User: The target is a stress-response A/B barrel domain-containing protein from leotiomyceta.

Target sequence: MGGKILRVTMFKIPGKENQLKLAENYKKLSTEALKDGKPYILSLQAGPTIEDSRSNGFTFVAKTEFASLEDMKYYDDEDQVHLSLKKTALQMNIQEIVILYAEPLVTL

Starting nanobody: QLQLVESGGGLVQAGGSMRLSCAASGTDVALIMGWHRQAPGKQRELVAKIFFLRISYDDSVKGRFTISRDNTKNTVYLQMNSLKVEDTAVYYCAASRSTSEDNLYWGQGTQVTVSS

A model of the two together, with the target as the first chain:
């Protein structure tokens, strides 16, 4: 079934303390994010990367899934819990962020 | 709600330097910040923008202008060196709460005039 959006966000965050703090913010997001009073994030997984030279210095990854592009845009533009996460992230000396999102063509 | 307040414009001789500042405040987030300019009779154009450490410049200012940001003050700066008469414009601070940049917040603008 089409329509689902997979979103991956990768961060270059120096220092484990800030990586764990970001994880705490993603945990808050996973329990509190609502659209029209209802949960809308289909899945959320986030954490520090396992060390590997192929990771090009990215130290944290978050994966989120949405039922539609509209829900992903609400997450990006309107969600107040996500807005709070963005404000916190700006204070963490994050050196780089990559955001990718797609309709999955292959699913188990 | 996001308010953007520019400062630092004015008159400068060609070859000179000037630094613009823009502070963001409000309940929204200024995730991407940048500067646009509008010369008389021309359309507003992007000059520079900054998203964490990712920086983009218009080709006409590359090597002469430097954008930087202090996230603790929610303030973006534009250091303008080697100014030319064609840099004369109203400079606008802009911000987006998201990477889509579909809805930008704008400052009121500050005049930069470069005299020969």

All structures and binding effects here are predicted, not measured. What happens with the binder swaps R54->K and S98->I?

Model: The pair is expected to hurt badly. K54 forms a salt bridge with target E96, which arginine only grazed. I98 still rests against target D76 but cannot keep serine's hydrogen bond to D77. Binder N71 also loses its hydrogen bond to target Q91, and binder R97 its salt bridge to target E78. These losses may outweigh the gain, though neither swap can be blamed alone. The starting nanobody remains the parent sequence.

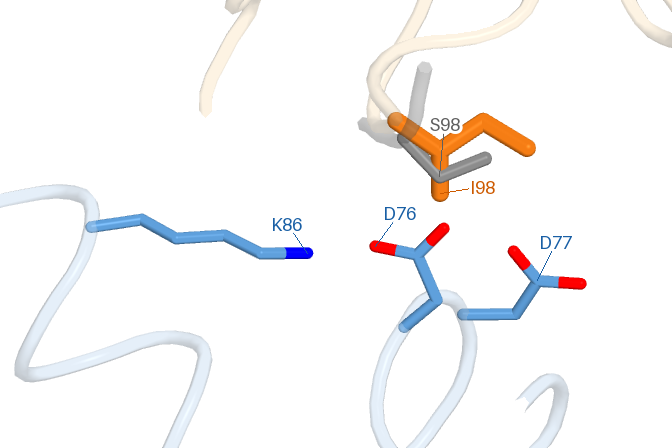
S98->I near target D76, D77 and K86, with the old side chain gray, the new one orange and target residues blue. Each close-up shows one of several predicted models, with close polar atoms joined by dashes; the discussion ignores those that don't recur across predictions.

User: What about F51->L, L53->Q and S98->I?

Model: This candidate is expected to enhance affinity. In CDR2, L53 simply lay against target Q95, whereas Q53 also contacts I94, pairs with its backbone and hydrogen-bonds to N93. An amide plausibly suits this polar loop edge. L51 gives up most of phenylalanine's contact with target I97, while I98 in CDR3 trades a hydrogen bond to target D77 for packing. The credit cannot be divided, and all three swaps enter the parent sequence.

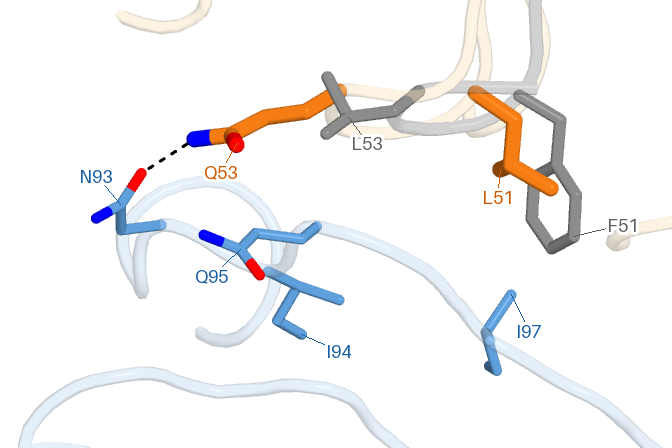
L53->Q and F51->L beside target N93, I94, Q95 and I97.

User: How do L51->W and Q53->L fare?

Model: By the model, this candidate is far less likely to bind. It has no reliable placement, so its contacts are unknown. Leucine cannot make glutamine's side-chain hydrogen bond to target N93, and tryptophan may crowd target I97. Since the starting nanobody docks with L53, leucine alone seems an incomplete explanation.

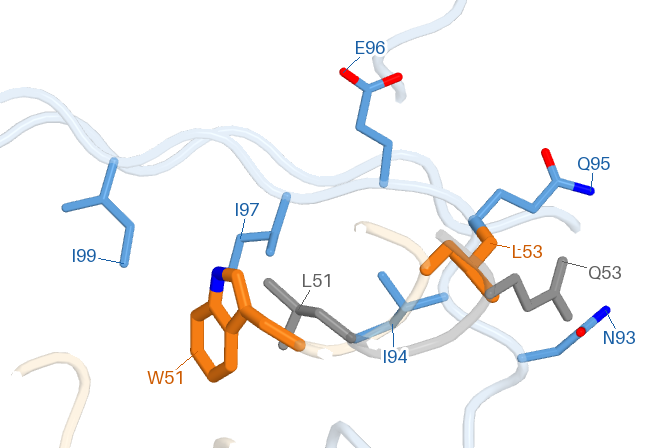
Q53->L and L51->W with target N93 through I97, and I99.

User: And L51->I, Q53->P and R97->K?

Model: A large drop in affinity is expected, with no dependable bound structure. In the parent sequence, Q53 pairs with the backbone of target I94, and binder R97 hydrogen-bonds to target D77 and K86. Proline lacks a backbone NH and could distort CDR2, while lysine offers fewer hydrogen-bonding options than arginine.

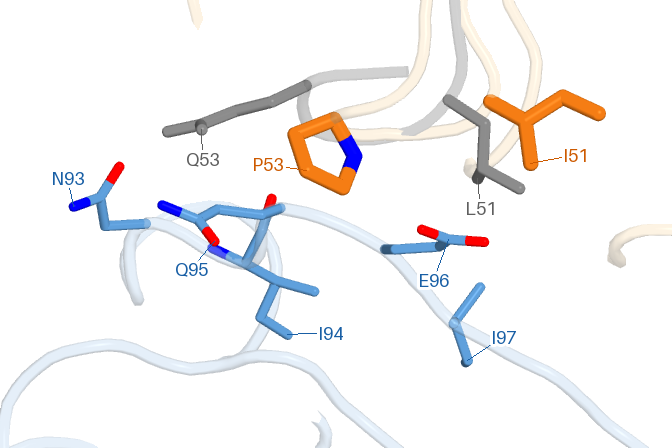
Q53->P and L51->I laid onto the parent's pose, near target N93 through I97.

User: What do L31->F, Q53->M and R54->K do?

Model: They are expected to hurt severely, and the model cannot settle on a complex. Methionine removes the amide that bonds to target N93, and phenylalanine may be too bulky where L31 meets target K86 and L90. Lysine keeps the charge that R54 presents to target E96, so its role is unclear.

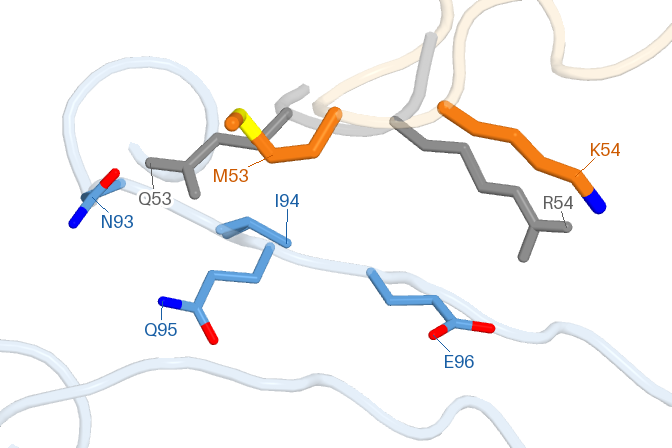
Q53->M and R54->K alongside target N93, I94, Q95 and E96.

User: Suppose the swaps are D28->E and F52->W.

Model: Binding becomes much less likely, by the model, and no trustworthy arrangement emerges. Binder D28 only brushes target L83 and K87, but F52 sits against a hydrophobic patch formed by target A89, L90, I94 and I97. The larger indole may not fit there, although its effect is not isolated.

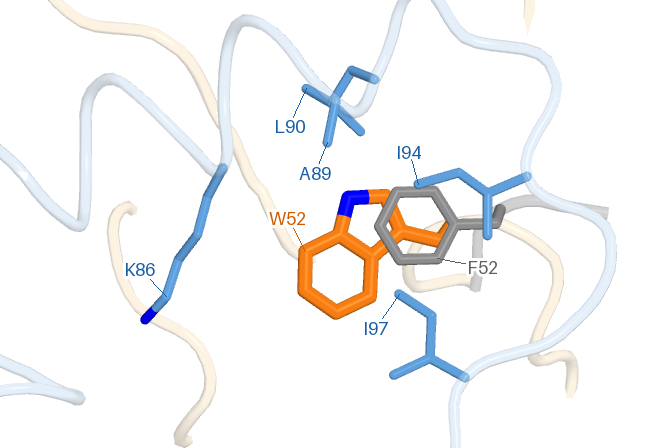
F52->W among target K86, A89, L90, I94 and I97.

User: What comes of V29->I with F52->P?

Model: Affinity is expected to fall sharply, and the docking is uncertain. Proline removes the aromatic ring from the hydrophobic patch and constrains the loop, either of which could be costly. Isoleucine also adds bulk where binder V29 already lies against target helix residues L83, K86, K87 and L90.

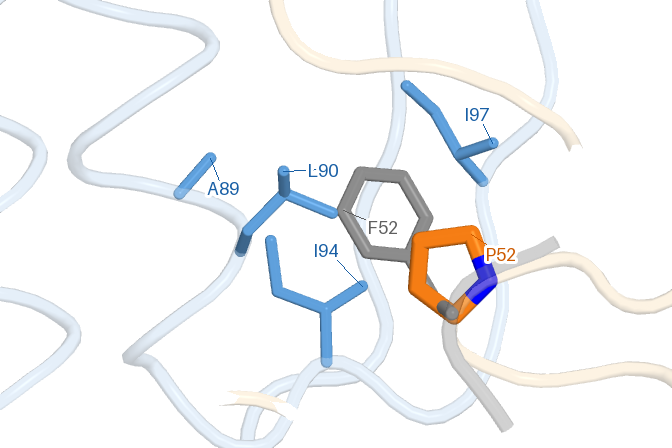
F52->P superimposed on the parent's pose, with target A89, L90, I94 and I97.

User: How about D28->M and F52->L?

Model: These are expected to hurt greatly, leaving no credible complex to inspect. Leucine is hydrophobic but smaller than phenylalanine, so it may fail to span the patch from target L90 to I97. Methionine also removes a binder charge near target K87, which could contribute.

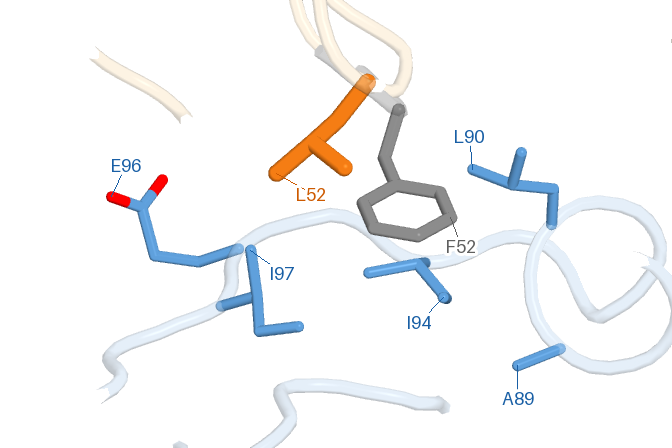
F52->L facing target A89, L90, I94, E96 and I97.

User: What is the prediction for L31->H and I98->E?

Model: The candidate is far less likely to bind, by the model. Binder L31 leaned on target K86 and L90, whereas histidine only skims target L90 and I97. E98 loses isoleucine's contacts with target D76 and D77, plausibly through repulsion between acids. Binder F52 shifts its contacts from target A89 toward Q95 and E96, and CDR1 loses a hydrogen bond to target K87 and packing on L83.

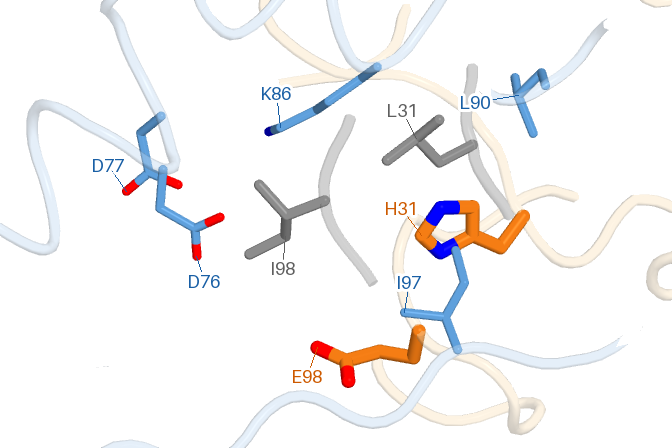
L31->H and I98->E with target D76, D77, K86, L90 and I97.

User: And D28->E together with I98->Y?

Model: Expected affinity is essentially unchanged. E28 makes no lasting contact, where aspartate made little anyway. Y98 gives up packing on target D76 but hydrogen-bonds to D77. Binder T27 and Q53 lose hydrogen bonds to target K87 and N93 respectively, though Q53 now packs against N93. Gains and losses may cancel, and the parent sequence is kept.

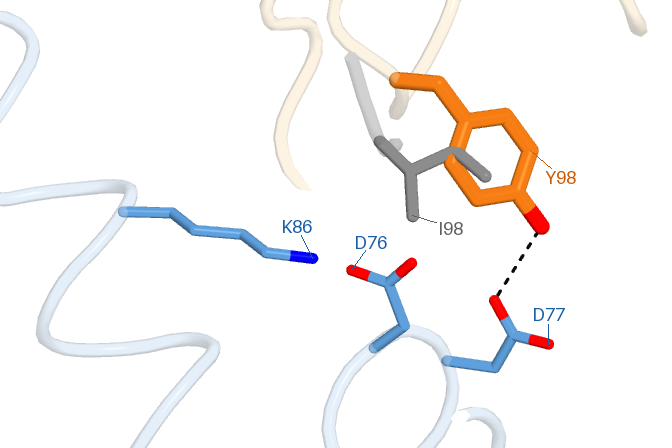
I98->Y next to target D76, D77 and K86.

User: What follows from D28->Q and R54->T?

Model: They are expected to reduce affinity. Binder position 28 stays peripheral, while the short, neutral T54 cannot reproduce arginine's salt bridge with target E96. Backbone hydrogen bonds from binder T27 to target K87 and from binder Q53 to target I94 also disappear. A positive charge at 54 therefore seems useful.

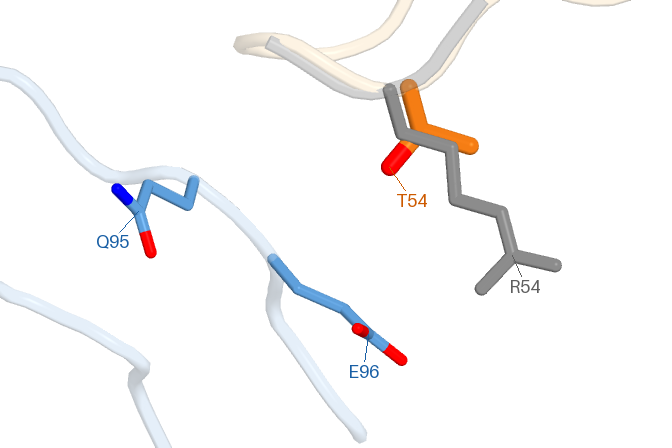
R54->T beside target Q95 and E96.

User: How does a candidate with F52->P, R97->Q and I98->Y compare?

Model: The model makes it much less likely to bind and gives it no firm position. Y98 was tolerated alongside E28, so suspicion falls on the other swaps. Proline strips the ring from the target's hydrophobic patch, and glutamine removes the positive charge of binder R97 near target D77.

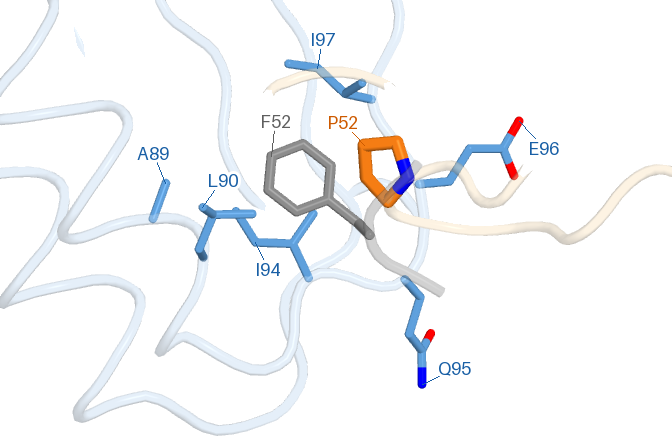
F52->P placed on the parent's pose, near target A89, L90 and I94 through I97.

User: What about V29->Y and T99->V?

Model: This combination is expected to hurt. Both residues keep their partners: Y29 meets target L83, K86, K87 and L90, and binder V99 meets target I97 and I99. However, binder T27 and Q53 lose hydrogen bonds to target K87 and N93, and binder N71 stops packing against target L90. The bulky tyrosine may nudge the binder out of place.

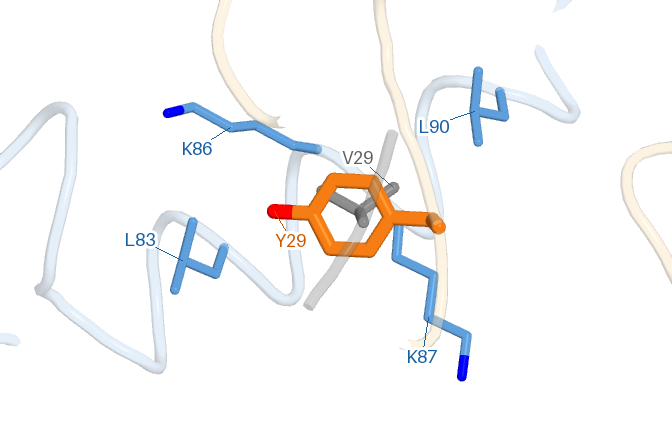
V29->Y against target L83, K86, K87 and L90.

User: And if the swaps are L51->N and Q53->G?

Model: A steep loss of affinity is expected, with the binding geometry unresolved. Glycine deletes the side chain that reaches target N93 and may loosen CDR2. Asparagine puts a polar group near hydrophobic target I97, which leucine lightly touched.

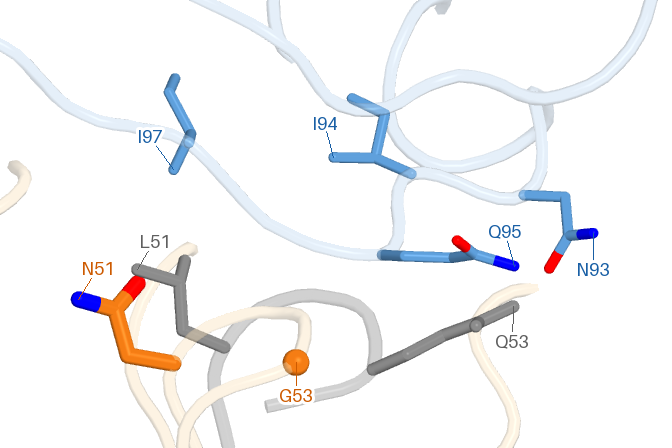
Q53->G and L51->N near target N93, I94, Q95 and I97.

User: What happens with V29->D, F52->L and Q53->N?

Model: Together they are expected to hurt heavily, and no convincing complex forms in the model. Aspartate brings charge to valine's place beside target L83 and L90, leucine shrinks the group covering the hydrophobic patch, and asparagine may fall short of target N93. Any of these could matter.

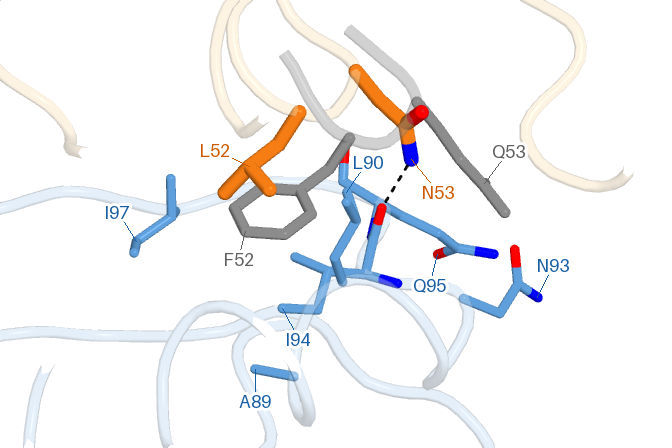
F52->L and Q53->N with target A89, L90, N93, I94, Q95 and I97.

User: How do R54->K and T99->A fare?

Model: This candidate is more likely to bind, by the model. Both new residues actually touch less: K54 lacks arginine's salt bridge to target E96 in this structure, and binder A99 only grazes target I97 and I99, where threonine packed. Binder V29 loses target L90, while binder Q53 moves its backbone pairing from target I94 to Q95. A smaller residue at binder position 99 may let CDR2 settle along the strand, but the contacts do not clearly explain the gain. Both swaps join the parent sequence.

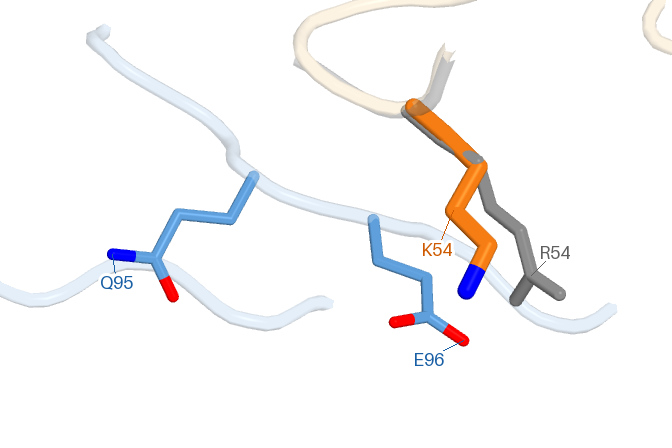
R54->K next to target Q95 and E96.

User: What do I32->L and I55->T do?

Model: They are expected to help. Neither position holds a steady target contact before or after, so the effect is presumably indirect, perhaps through the shapes of CDR1 and CDR2. Binder L51 now packs against target I97, and binder N103 gains a hydrogen bond to target D77. The parent sequence takes both swaps.

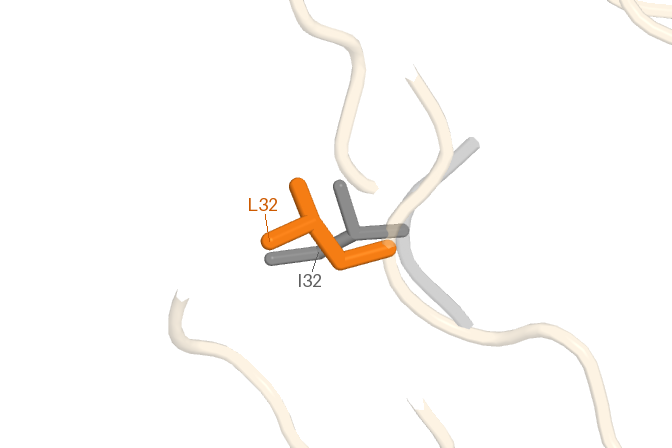
I32->L, with no target residue near enough to be drawn.

User: And R97->F with I98->Y?

Model: These are expected to reduce affinity greatly. In the parent sequence, R97 makes a salt bridge and a hydrogen bond with target D77, rests on L83 and hydrogen-bonds to K86. Phenylalanine merely brushes L83 and K86. Y98 extends its packing to those two target residues and bonds to the D77 backbone, but binder T27, N71 and N103 each lose a hydrogen bond. Given the earlier tolerance of Y98, losing arginine is the likelier cause. Neither swap is kept.

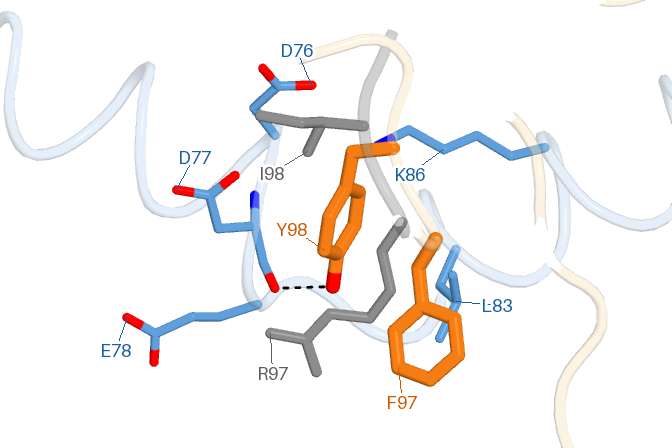
I98->Y and R97->F among target D76, D77, E78, L83 and K86.

User: Which design is best overall?

Model: It carries I32->L, F51->L, L53->Q, R54->K, I55->T, S98->I and T99->A, and by the model it is far more likely to bind than the starting nanobody.

Final sequence: QLQLVESGGGLVQAGGSMRLSCAASGTDVALLMGWHRQAPGKQRELVAKILFQKTSYDDSVKGRFTISRDNTKNTVYLQMNSLKVEDTAVYYCAASRIASEDNLYWGQGTQVTVSS

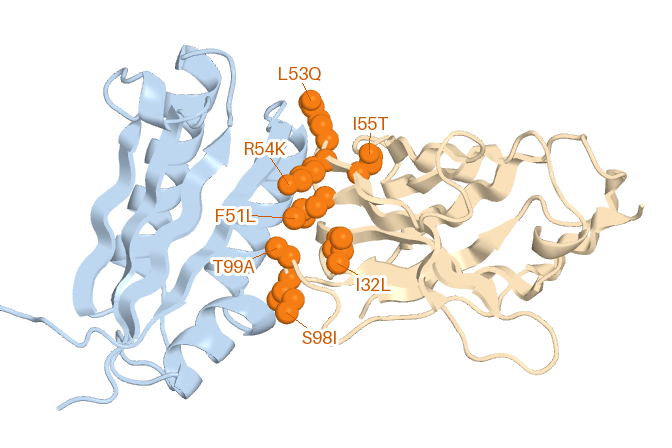
The whole final complex, with the target pale blue, the binder pale orange and side chains that differ from the start as orange spheres.

User: What does this target want from a binder?

Model: The predictions favor a hydrophobic center flanked by polar contacts, though swaps come in groups, so individual preferences are inferences. Binder F52 covers target A89, L90, I94 and I97, with L51 beside it. The modest aliphatic side chains of binder V29 and L31 lie on the target helix, to which binder T27 and framework N71 hydrogen-bond.

Along the target strand, the predictions favor glutamine at binder 53, reaching target N93, and a positive residue at 54. In the final complex, both pair with the backbone of target Q95, and K54 does form a salt bridge with target E96. Around acidic target D76 and D77, they favor binder R97, a hydrogen bond from N103 and an uncharged residue such as isoleucine at 98. Alanine suffices at binder 99, and positions without direct contact, such as 32 and 55, are worth varying.

They argue against replacing binder F52, Q53 or R97, adding acids at 29 or 98, placing bulky rings at 29 or 31, and removing the charge at 54.